Client: My target is a DUF6966 domain-containing protein from Enterobacteriaceae: MKNDVRKLIADIVKILRENDEGYWADIFEKHSVELNYNYDECLYKLRGLYGGMGSFNDLVLHRSGMPLKDENNELDLLRKELYRLIK

The starting nanobody, numbered sequentially along the chain, is: QVQLVESGGGLVQAGGTLKLSCAASGSTLSGYSLAWYRQAPGKQRELVASIGFLGGTSYADSVKGRFTISKDNAENTLYLRMNSLKPEDTAVYYCKARNYVNGIRSDYWGQGTQVTVSS

Here is the predicted structure of the unmutated complex.
């Protein structure tokens, strides 16, 4: 499970950085480092990113002001699987 | 709000080097994710490189190994060092800053600086 969470976070970071979401990418990368030191606290913080208006779960990737299709479908799969593992 | 002004563009021969600067005012850059975009004539604006507020970087495949994004928080300036320039790098280069406040995304753009690479 810990290795699966780390892999999903790495995949999320990659797609975020490739699509100009460096803010969110840095947050997830920081948490990936923290998994090695404080796993349960990191899971608590990760769950917190999914709640509320404007949360990670609301994020839509864009190019030139237009929502992307394939990239958002991939992000949706990754963030749903991550949530399934950390809940 | 942050205001962004690019500089350092110009005419350079293929294989050459340029360093672009993007000076920010009105706010510090420390909380922003930052990026360089470029737009060649007749093409859509494309992401070239990005740097997150904690320093994580990413590059378009077409510029990996040739371009370096960096920032200096003390000078409140974003940089793009461009090595091994090719004619296909010819474009107007724009810097962009993005932050999130209460979940609301705000993007701020510079006016651009022209880079022209002759063969």
């Amino acid at each position: 499970m810990k290795n699966d969470v780390r892999k999903l976070i790495a995949d999320i970071v990659k797609i975020l950085r490739e699509n100009d979401e460096g803010y969110w990418a840095d947050i997830f990368e920081k948490h990936s480092v923290e998994l090695n030191y404080n796993y349960d606290e990191c899971l608590y913080k990760l769950r917190g990113l999914y709640g509320g208006m404007g949360s990670f779960n609301d994020l839509v990737l864009h190019r030139s002001g237009m929502p992307l299709k394939d990239e958002n479908n991939e992000l949706d799969l990754l963030r749903k699987e991550l949530y399934r593992l950390i809940k | 709000q942050v205001q962004l002004v690019e500089s350092g563009g110009g005419l350079v021969q293929a294989g050459g080097t340029l360093k672009l600067s993007c000076a920010a005012s009105g706010s510090t850059l420390s909380g922003y994710s930052l990026a360089w975009y470029r737009q060649a004539p007749g093409k859509q604006r494309e992401l070239v490189a990005s740097i997150g507020f904690l320093g994580g970087t990413s590059y378009a495949d077409s510029v990996k190994g040739r371009f370096t994004i960096s920032k200096d928080n003390a000078e409140n300036t974003l940089y793009l060092r461009m090595n091994s320039l090719k004619p296909e790098d010819t474009a107007v280069y724009y810097c962009k800053a993005r932050n999130y406040v209460n979940g609301i995304r705000s993007d701020y753009w510079g006016q651009g600086t022209q880079v022209t690479v002759s063969s």

How does it sit?

Consultant: All structures and outcomes here are computed; none is measured in a laboratory. The binder's CDR2 lies against target helix residues Arg17, Tyr23, Asp26, Ile27 and Lys30. Its CDR3 pairs positive charges with target loop residues Asp20 and Glu21, while framework Tyr37 and Leu47 also meet Asp20. This is our template, meaning the best design so far, on which each mutation is made.

Client: What do p.Gly56Trp in CDR2 and p.Gly103Thr in CDR3 do to the binder?

Consultant: Predicted binding is greatly reduced, with no reliable pose. Gly56's backbone hydrogen-bonds to target Arg17 and Asp26, and Gly103 grazes target Gly54. Both gain bulk, so either could be responsible.

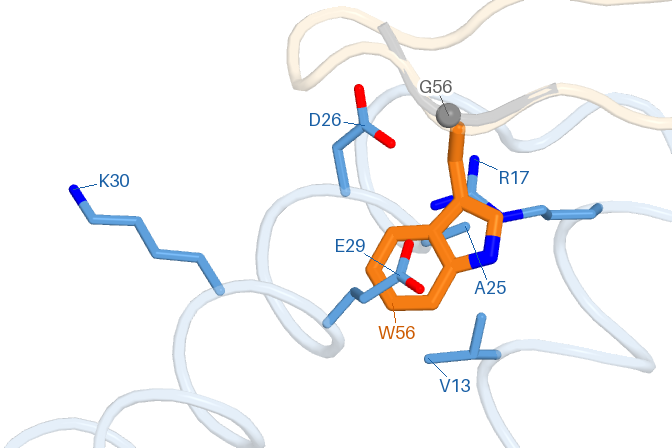
p.Gly56Trp overlaid on the template's pose near target Arg17, Asp26 and Lys30, with the old side chain gray, the new orange and the target blue. Here and below, any dashes link polar atoms that lie close in one sampled model; the text goes by what most predictions agree on, which may be fewer bonds.

Client: And p.Gly56Arg with p.Gly103Glu?

Consultant: The pair is computed to be very unfavorable. Charged side chains replace the same flexible glycines, and no dependable placement emerges.

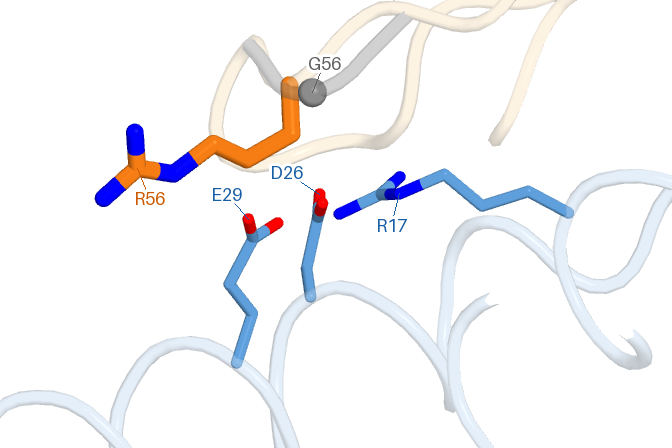
p.Gly56Arg near target Arg17, Asp26 and Glu29.

Client: What about p.Ser33Thr in CDR1 with p.Ser58Gln in CDR2?

Consultant: Predicted binding is sharply reduced. Ser33 rests on target Gly22 and Tyr23, and Ser58 on Arg17; with both enlarged, the pose becomes uncertain.

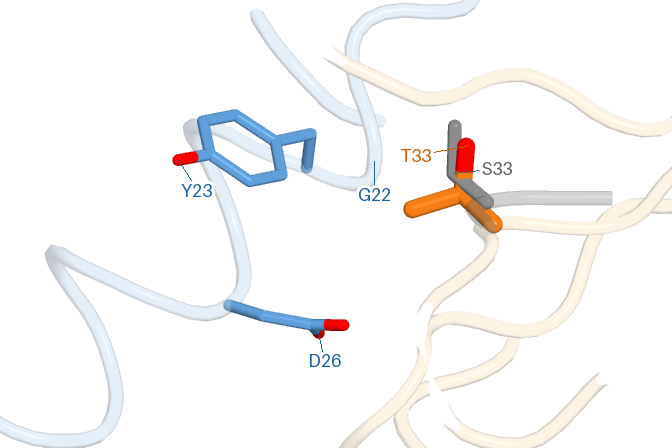
p.Ser33Thr near target Gly22, Tyr23 and Asp26.

Client: How does p.Phe53Leu with p.Gly56Trp fare?

Consultant: Predicted binding is improved, making this the template. Leu53 keeps Phe53's packing on target Tyr23 and Ile27, loses that on Asp26, and adds a backbone hydrogen bond with Gly22. Trp56 gives up the bond to Arg17 but spreads across Arg17, Asp26, Glu29 and Lys30, whose side-chain carbons can support a ring. Binder Tyr100 also reaches target Leu59. The credit cannot be divided here.

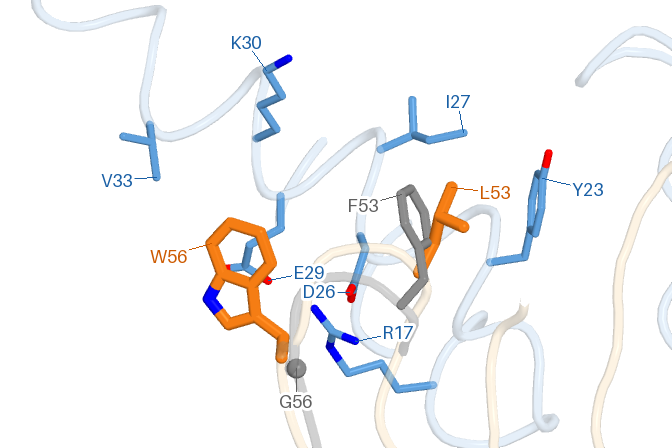
p.Phe53Leu and p.Gly56Trp with target Tyr23, Asp26, Ile27 and Lys30.

Client: And p.Ser33Thr alone?

Consultant: It is computed to be strongly unfavorable, leaving no trustworthy pose. Threonine adds only a methyl group, suggesting little room against target Gly22 and Tyr23.

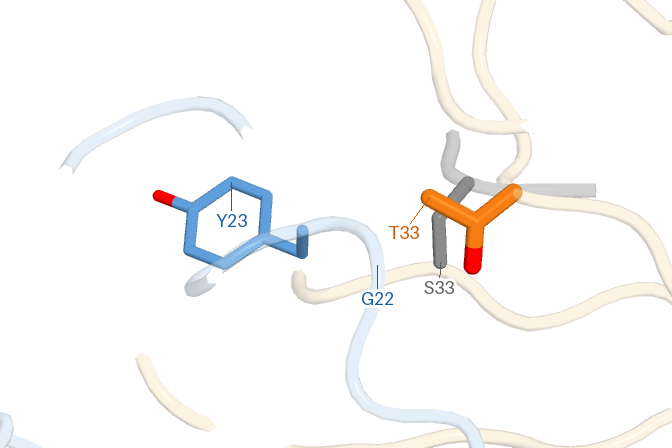
p.Ser33Thr beside target Gly22 and Tyr23.

Client: What does p.Gly103Arg do?

Consultant: Predicted binding is greatly reduced, and the placement is unresolved. Gly103's faint contact with target Gly54 hardly explains that; perhaps CDR3 needs glycine's flexibility or small size.

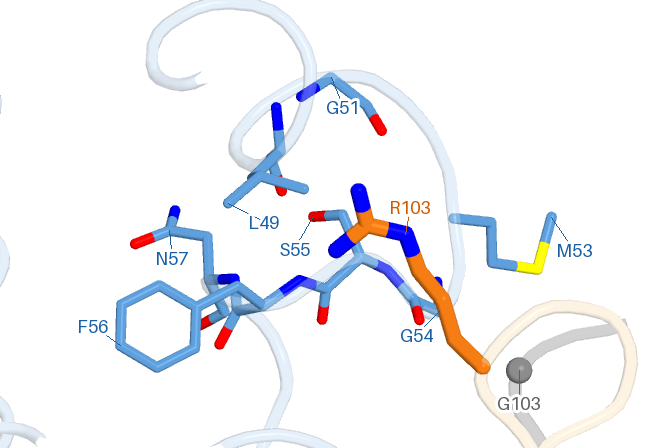
p.Gly103Arg overlaid on the template's pose near target Met53, Gly54 and Ser55.

Client: How about p.Lys96Tyr with p.Tyr100Asp in CDR3?

Consultant: Together they are computed to be highly unfavorable, without a reliable pose. They remove Lys96's salt bridge to target Asp20, plus Tyr100's hydrogen bond to Glu21 and its ring against Tyr23, Trp24 and Leu59.

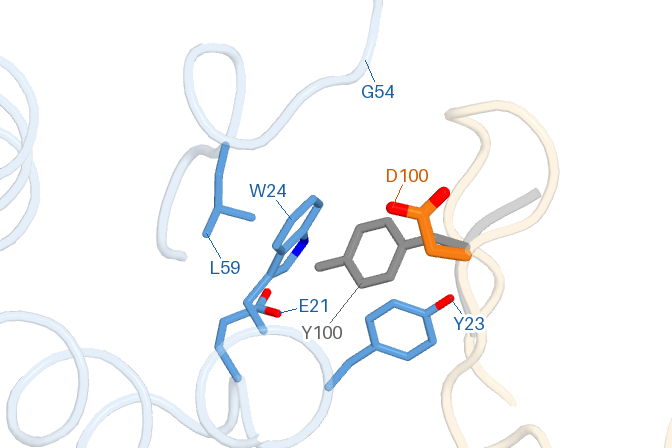
p.Tyr100Asp overlaid on the template's pose near target Glu21, Tyr23 and Trp24.

Client: And p.Arg98Asn with p.Tyr100Ile?

Consultant: Predicted binding is severely reduced, and no clear complex emerges. Arg98 bonds to target Asp20's backbone and salt-bridges Glu21. Losing its charge and Tyr100's hydroxyl together may leave Glu21 short of partners.

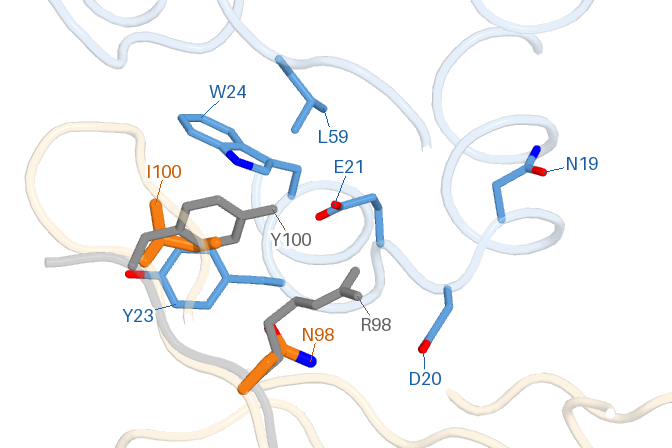
p.Arg98Asn and p.Tyr100Ile overlaid on the template's pose near target Asp20, Glu21 and Tyr23.

Client: What happens with p.Ser33Thr and p.Trp56Gly?

Consultant: This is computed to be very unfavorable, with an uncertain pose. It removes Trp56's broad helix contact, but Thr33 alone already has this effect.

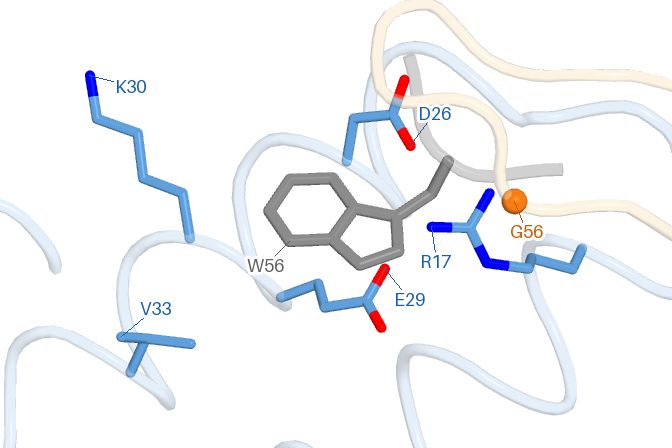
p.Trp56Gly near target Arg17, Asp26, Glu29 and Lys30.

Client: What about p.Ser58Asp?

Consultant: Predicted binding is greatly reduced, with no dependable placement. Aspartate might seem to suit Ser58's neighbor, target Arg17, but nearby Glu18 may repel it.

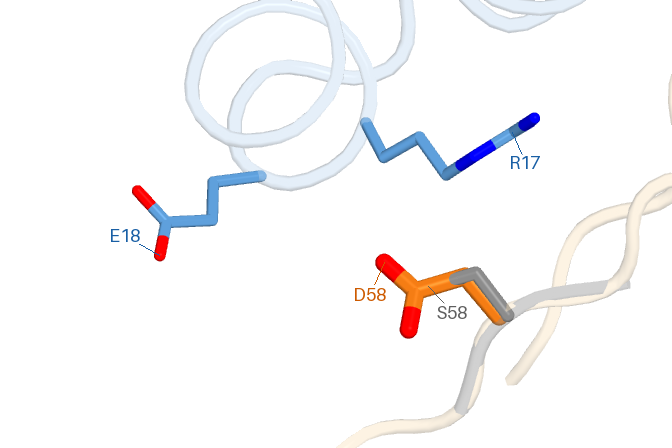
p.Ser58Asp overlaid on the template's pose near target Arg17 and Glu18.

Client: And p.Ser33Asn with p.Tyr100Trp?

Consultant: The combination is computed to be strongly unfavorable, and its pose is unclear. Asparagine may crowd target Gly22 and Tyr23, while tryptophan cannot reproduce Tyr100's hydroxyl bond to Glu21.

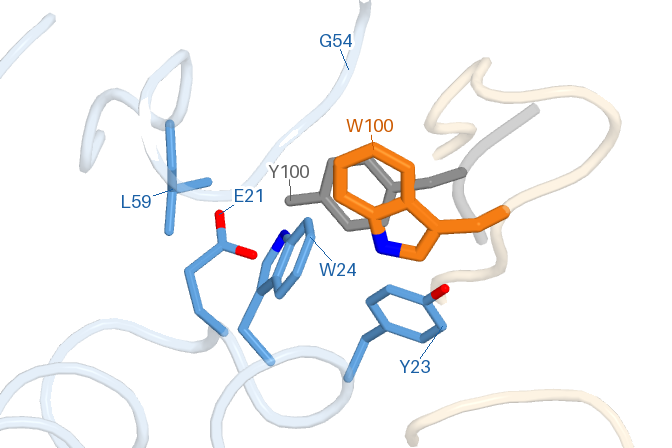
p.Tyr100Trp near target Glu21, Tyr23 and Trp24.

Client: How does p.Leu54Asp with p.Tyr100Phe fare?

Consultant: Predicted binding is sharply reduced, without a credible pose. Binder Leu54 leans on target Asp26 and Lys30, so aspartate would put like charges together at Asp26. Phenylalanine drops the hydroxyl serving Glu21. Either could matter.

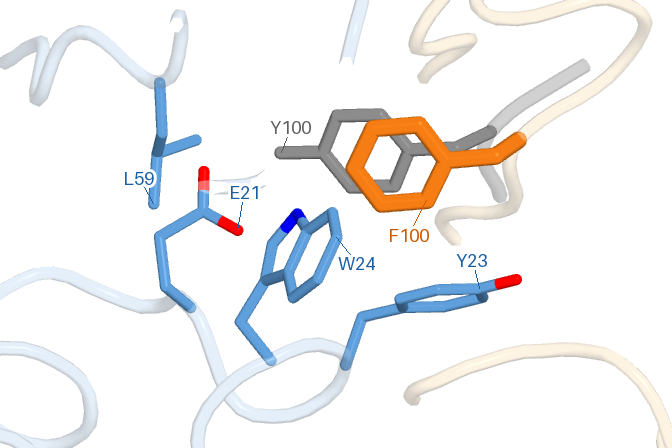
p.Tyr100Phe overlaid on the template's pose near target Glu21, Tyr23 and Trp24.

Client: What about p.Ser58Tyr?

Consultant: Predicted binding is improved, and this becomes the template. Where serine meets only target Arg17, tyrosine covers Glu18 too. That wider, uncharged surface probably outweighs binder Tyr100's lost contact with target Leu59.

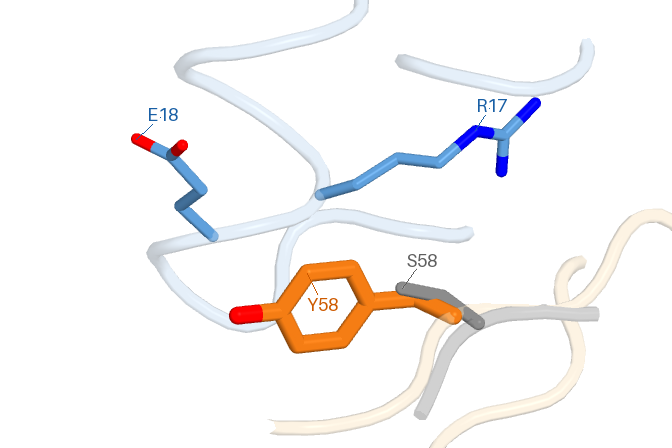
p.Ser58Tyr with target Arg17 and Glu18.

Client: And p.Trp56Gly alone?

Consultant: It is computed to be unfavorable. Glycine keeps the backbone bond to target Asp26 but loses the packing on Arg17, Asp26, Glu29 and Lys30. This isolates a contribution from tryptophan, which stays.

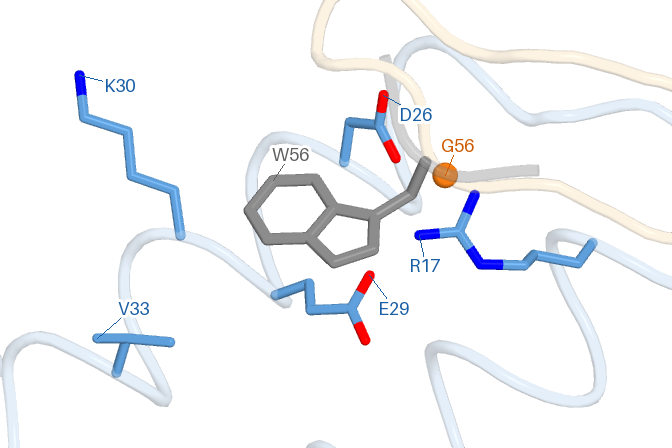
p.Trp56Gly beside target Arg17, Asp26, Glu29 and Lys30.

Client: What do p.Leu54Phe and p.Arg98Leu do?

Consultant: Predicted binding is reduced. Phe54 adds contact with target Ile27, but Leu98 only brushes Asp20, Glu21 and Tyr23, losing arginine's polar bonds. Binder Arg105 trades target His62 for a salt bridge with Asp20. Poor contact at 98 is a plausible cause, though not isolated.

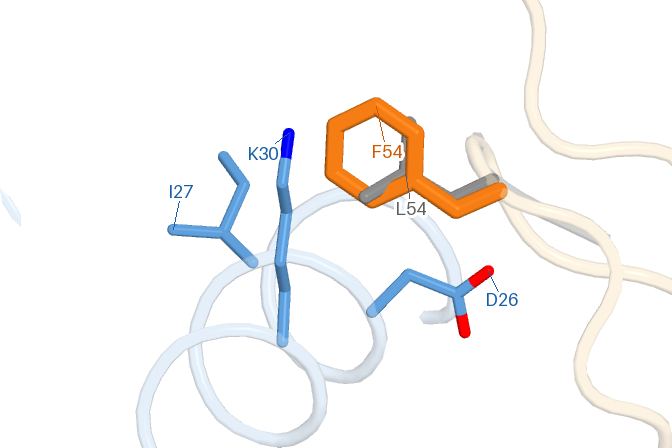
p.Leu54Phe with target Asp26, Ile27 and Lys30.

Client: And p.Leu53Phe with p.Arg98His?

Consultant: The pair is computed to be favorable and becomes the template. Phe53 regains packing on target Asp26, while His98 exchanges arginine's polar bonds for packing on Glu21 and Tyr23. Binder Arg105 leaves target His62 for a salt bridge and hydrogen bond with Asp20, and Trp56 loses its backbone bond to Asp26. Arg105 also shifts alongside Leu98, so the added packing may explain more.

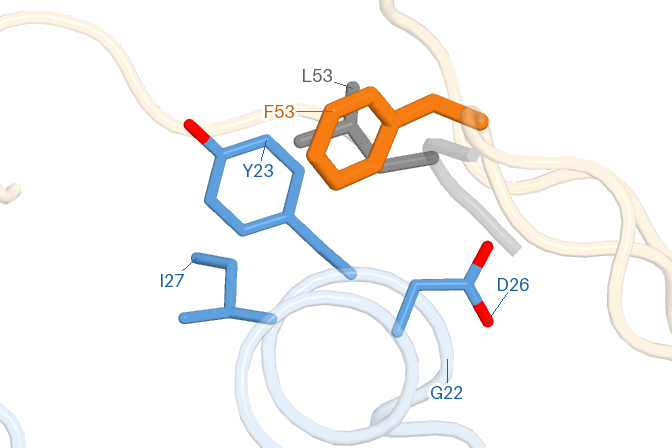
p.Leu53Phe with target Tyr23, Asp26 and Ile27.

Client: What about p.Gly55Ser in CDR2?

Consultant: Predicted binding is essentially unchanged, so the template keeps glycine. Both residues bond to target Asp26 through their backbone, and serine adds no contact.

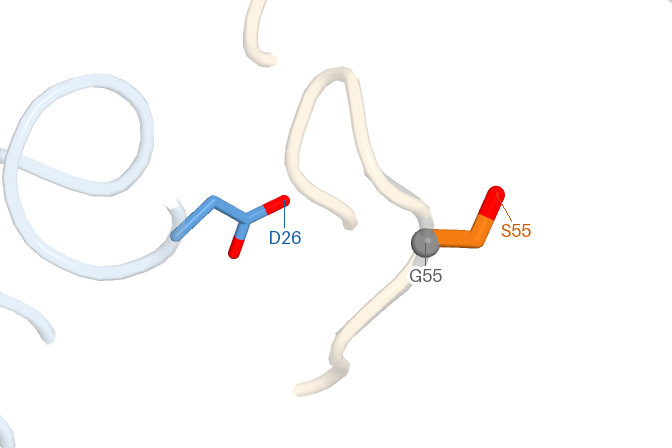
p.Gly55Ser beside target Asp26.

Client: And p.Tyr100Asp with p.Gly103Asn?

Consultant: Predicted binding is reduced. Asp100 still touches target Tyr23 and hydrogen-bonds to Trp24, while Asn103 bonds to Met53's backbone and rests on Gly54. Binder residues 98, 99 and 101 gain contacts too. However, position 100 loses target Glu21 and binder Arg105 releases Asp20, which may cost more.

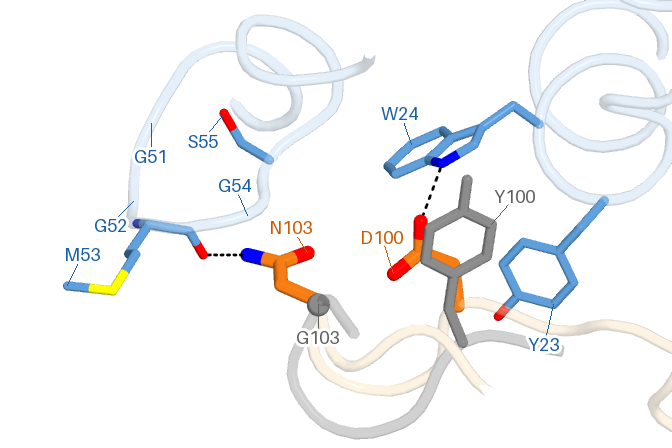
p.Tyr100Asp and p.Gly103Asn with target Tyr23, Trp24, Met53 and Gly54.

Client: How does p.Gly52Asn in CDR2 with p.Tyr100His fare?

Consultant: It is computed to be very unfavorable, with no reliable pose. Gly52 skims target Gly22 and Asp26, where asparagine may not fit, and the shorter histidine may miss Tyr100's partner, Glu21.

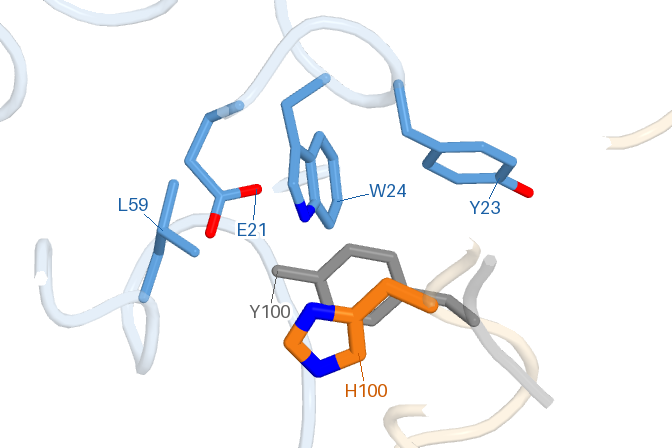
p.Tyr100His overlaid on the template's pose near target Glu21, Tyr23 and Trp24.

Client: Which design is best overall?

Consultant: The one carrying p.Gly56Trp, p.Ser58Tyr and p.Arg98His, with Phe53 restored. Its predicted binding is greatly improved over the start, and its modelled interface is confident: QVQLVESGGGLVQAGGTLKLSCAASGSTLSGYSLAWYRQAPGKQRELVASIGFLGWTYYADSVKGRFTISKDNAENTLYLRMNSLKPEDTAVYYCKAHNYVNGIRSDYWGQGTQVTVSS

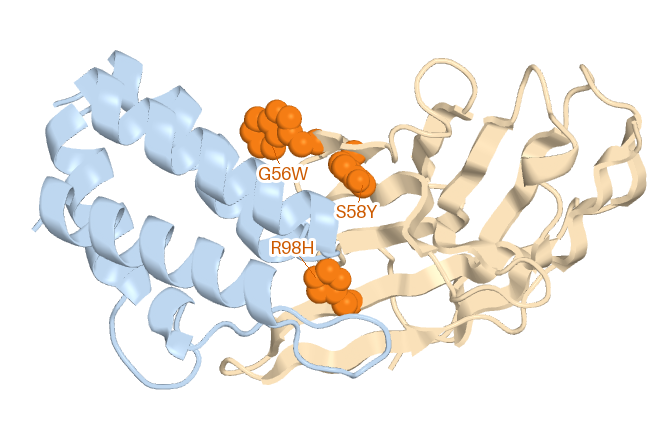
The final complex, with the target pale blue, the binder pale orange and side chains differing from the start as orange spheres.

Client: So what does this target want?

Consultant: The predictions favor broad aromatic side chains along its helical surface: binder Trp56 over target Asp26, Glu29 and Lys30, and Tyr58 over Arg17 and Glu18. Hydrophobic residues at binder 53 and 54 accompany CDR2 backbone bonds to Asp26.

At the target's acidic Asp20 and Glu21, the favored design keeps positive Lys96 and Arg105, framework Tyr37 and Leu47, and the His98 ring. Its Tyr100 bridges target Glu21, Tyr23 and Trp24; every replacement fares worse, though always with a second mutation.

The predictions argue against enlarging binder Ser33, placing aspartate at 58 or replacing Gly103, and more tentatively against disturbing Gly52 or putting an acid at 54.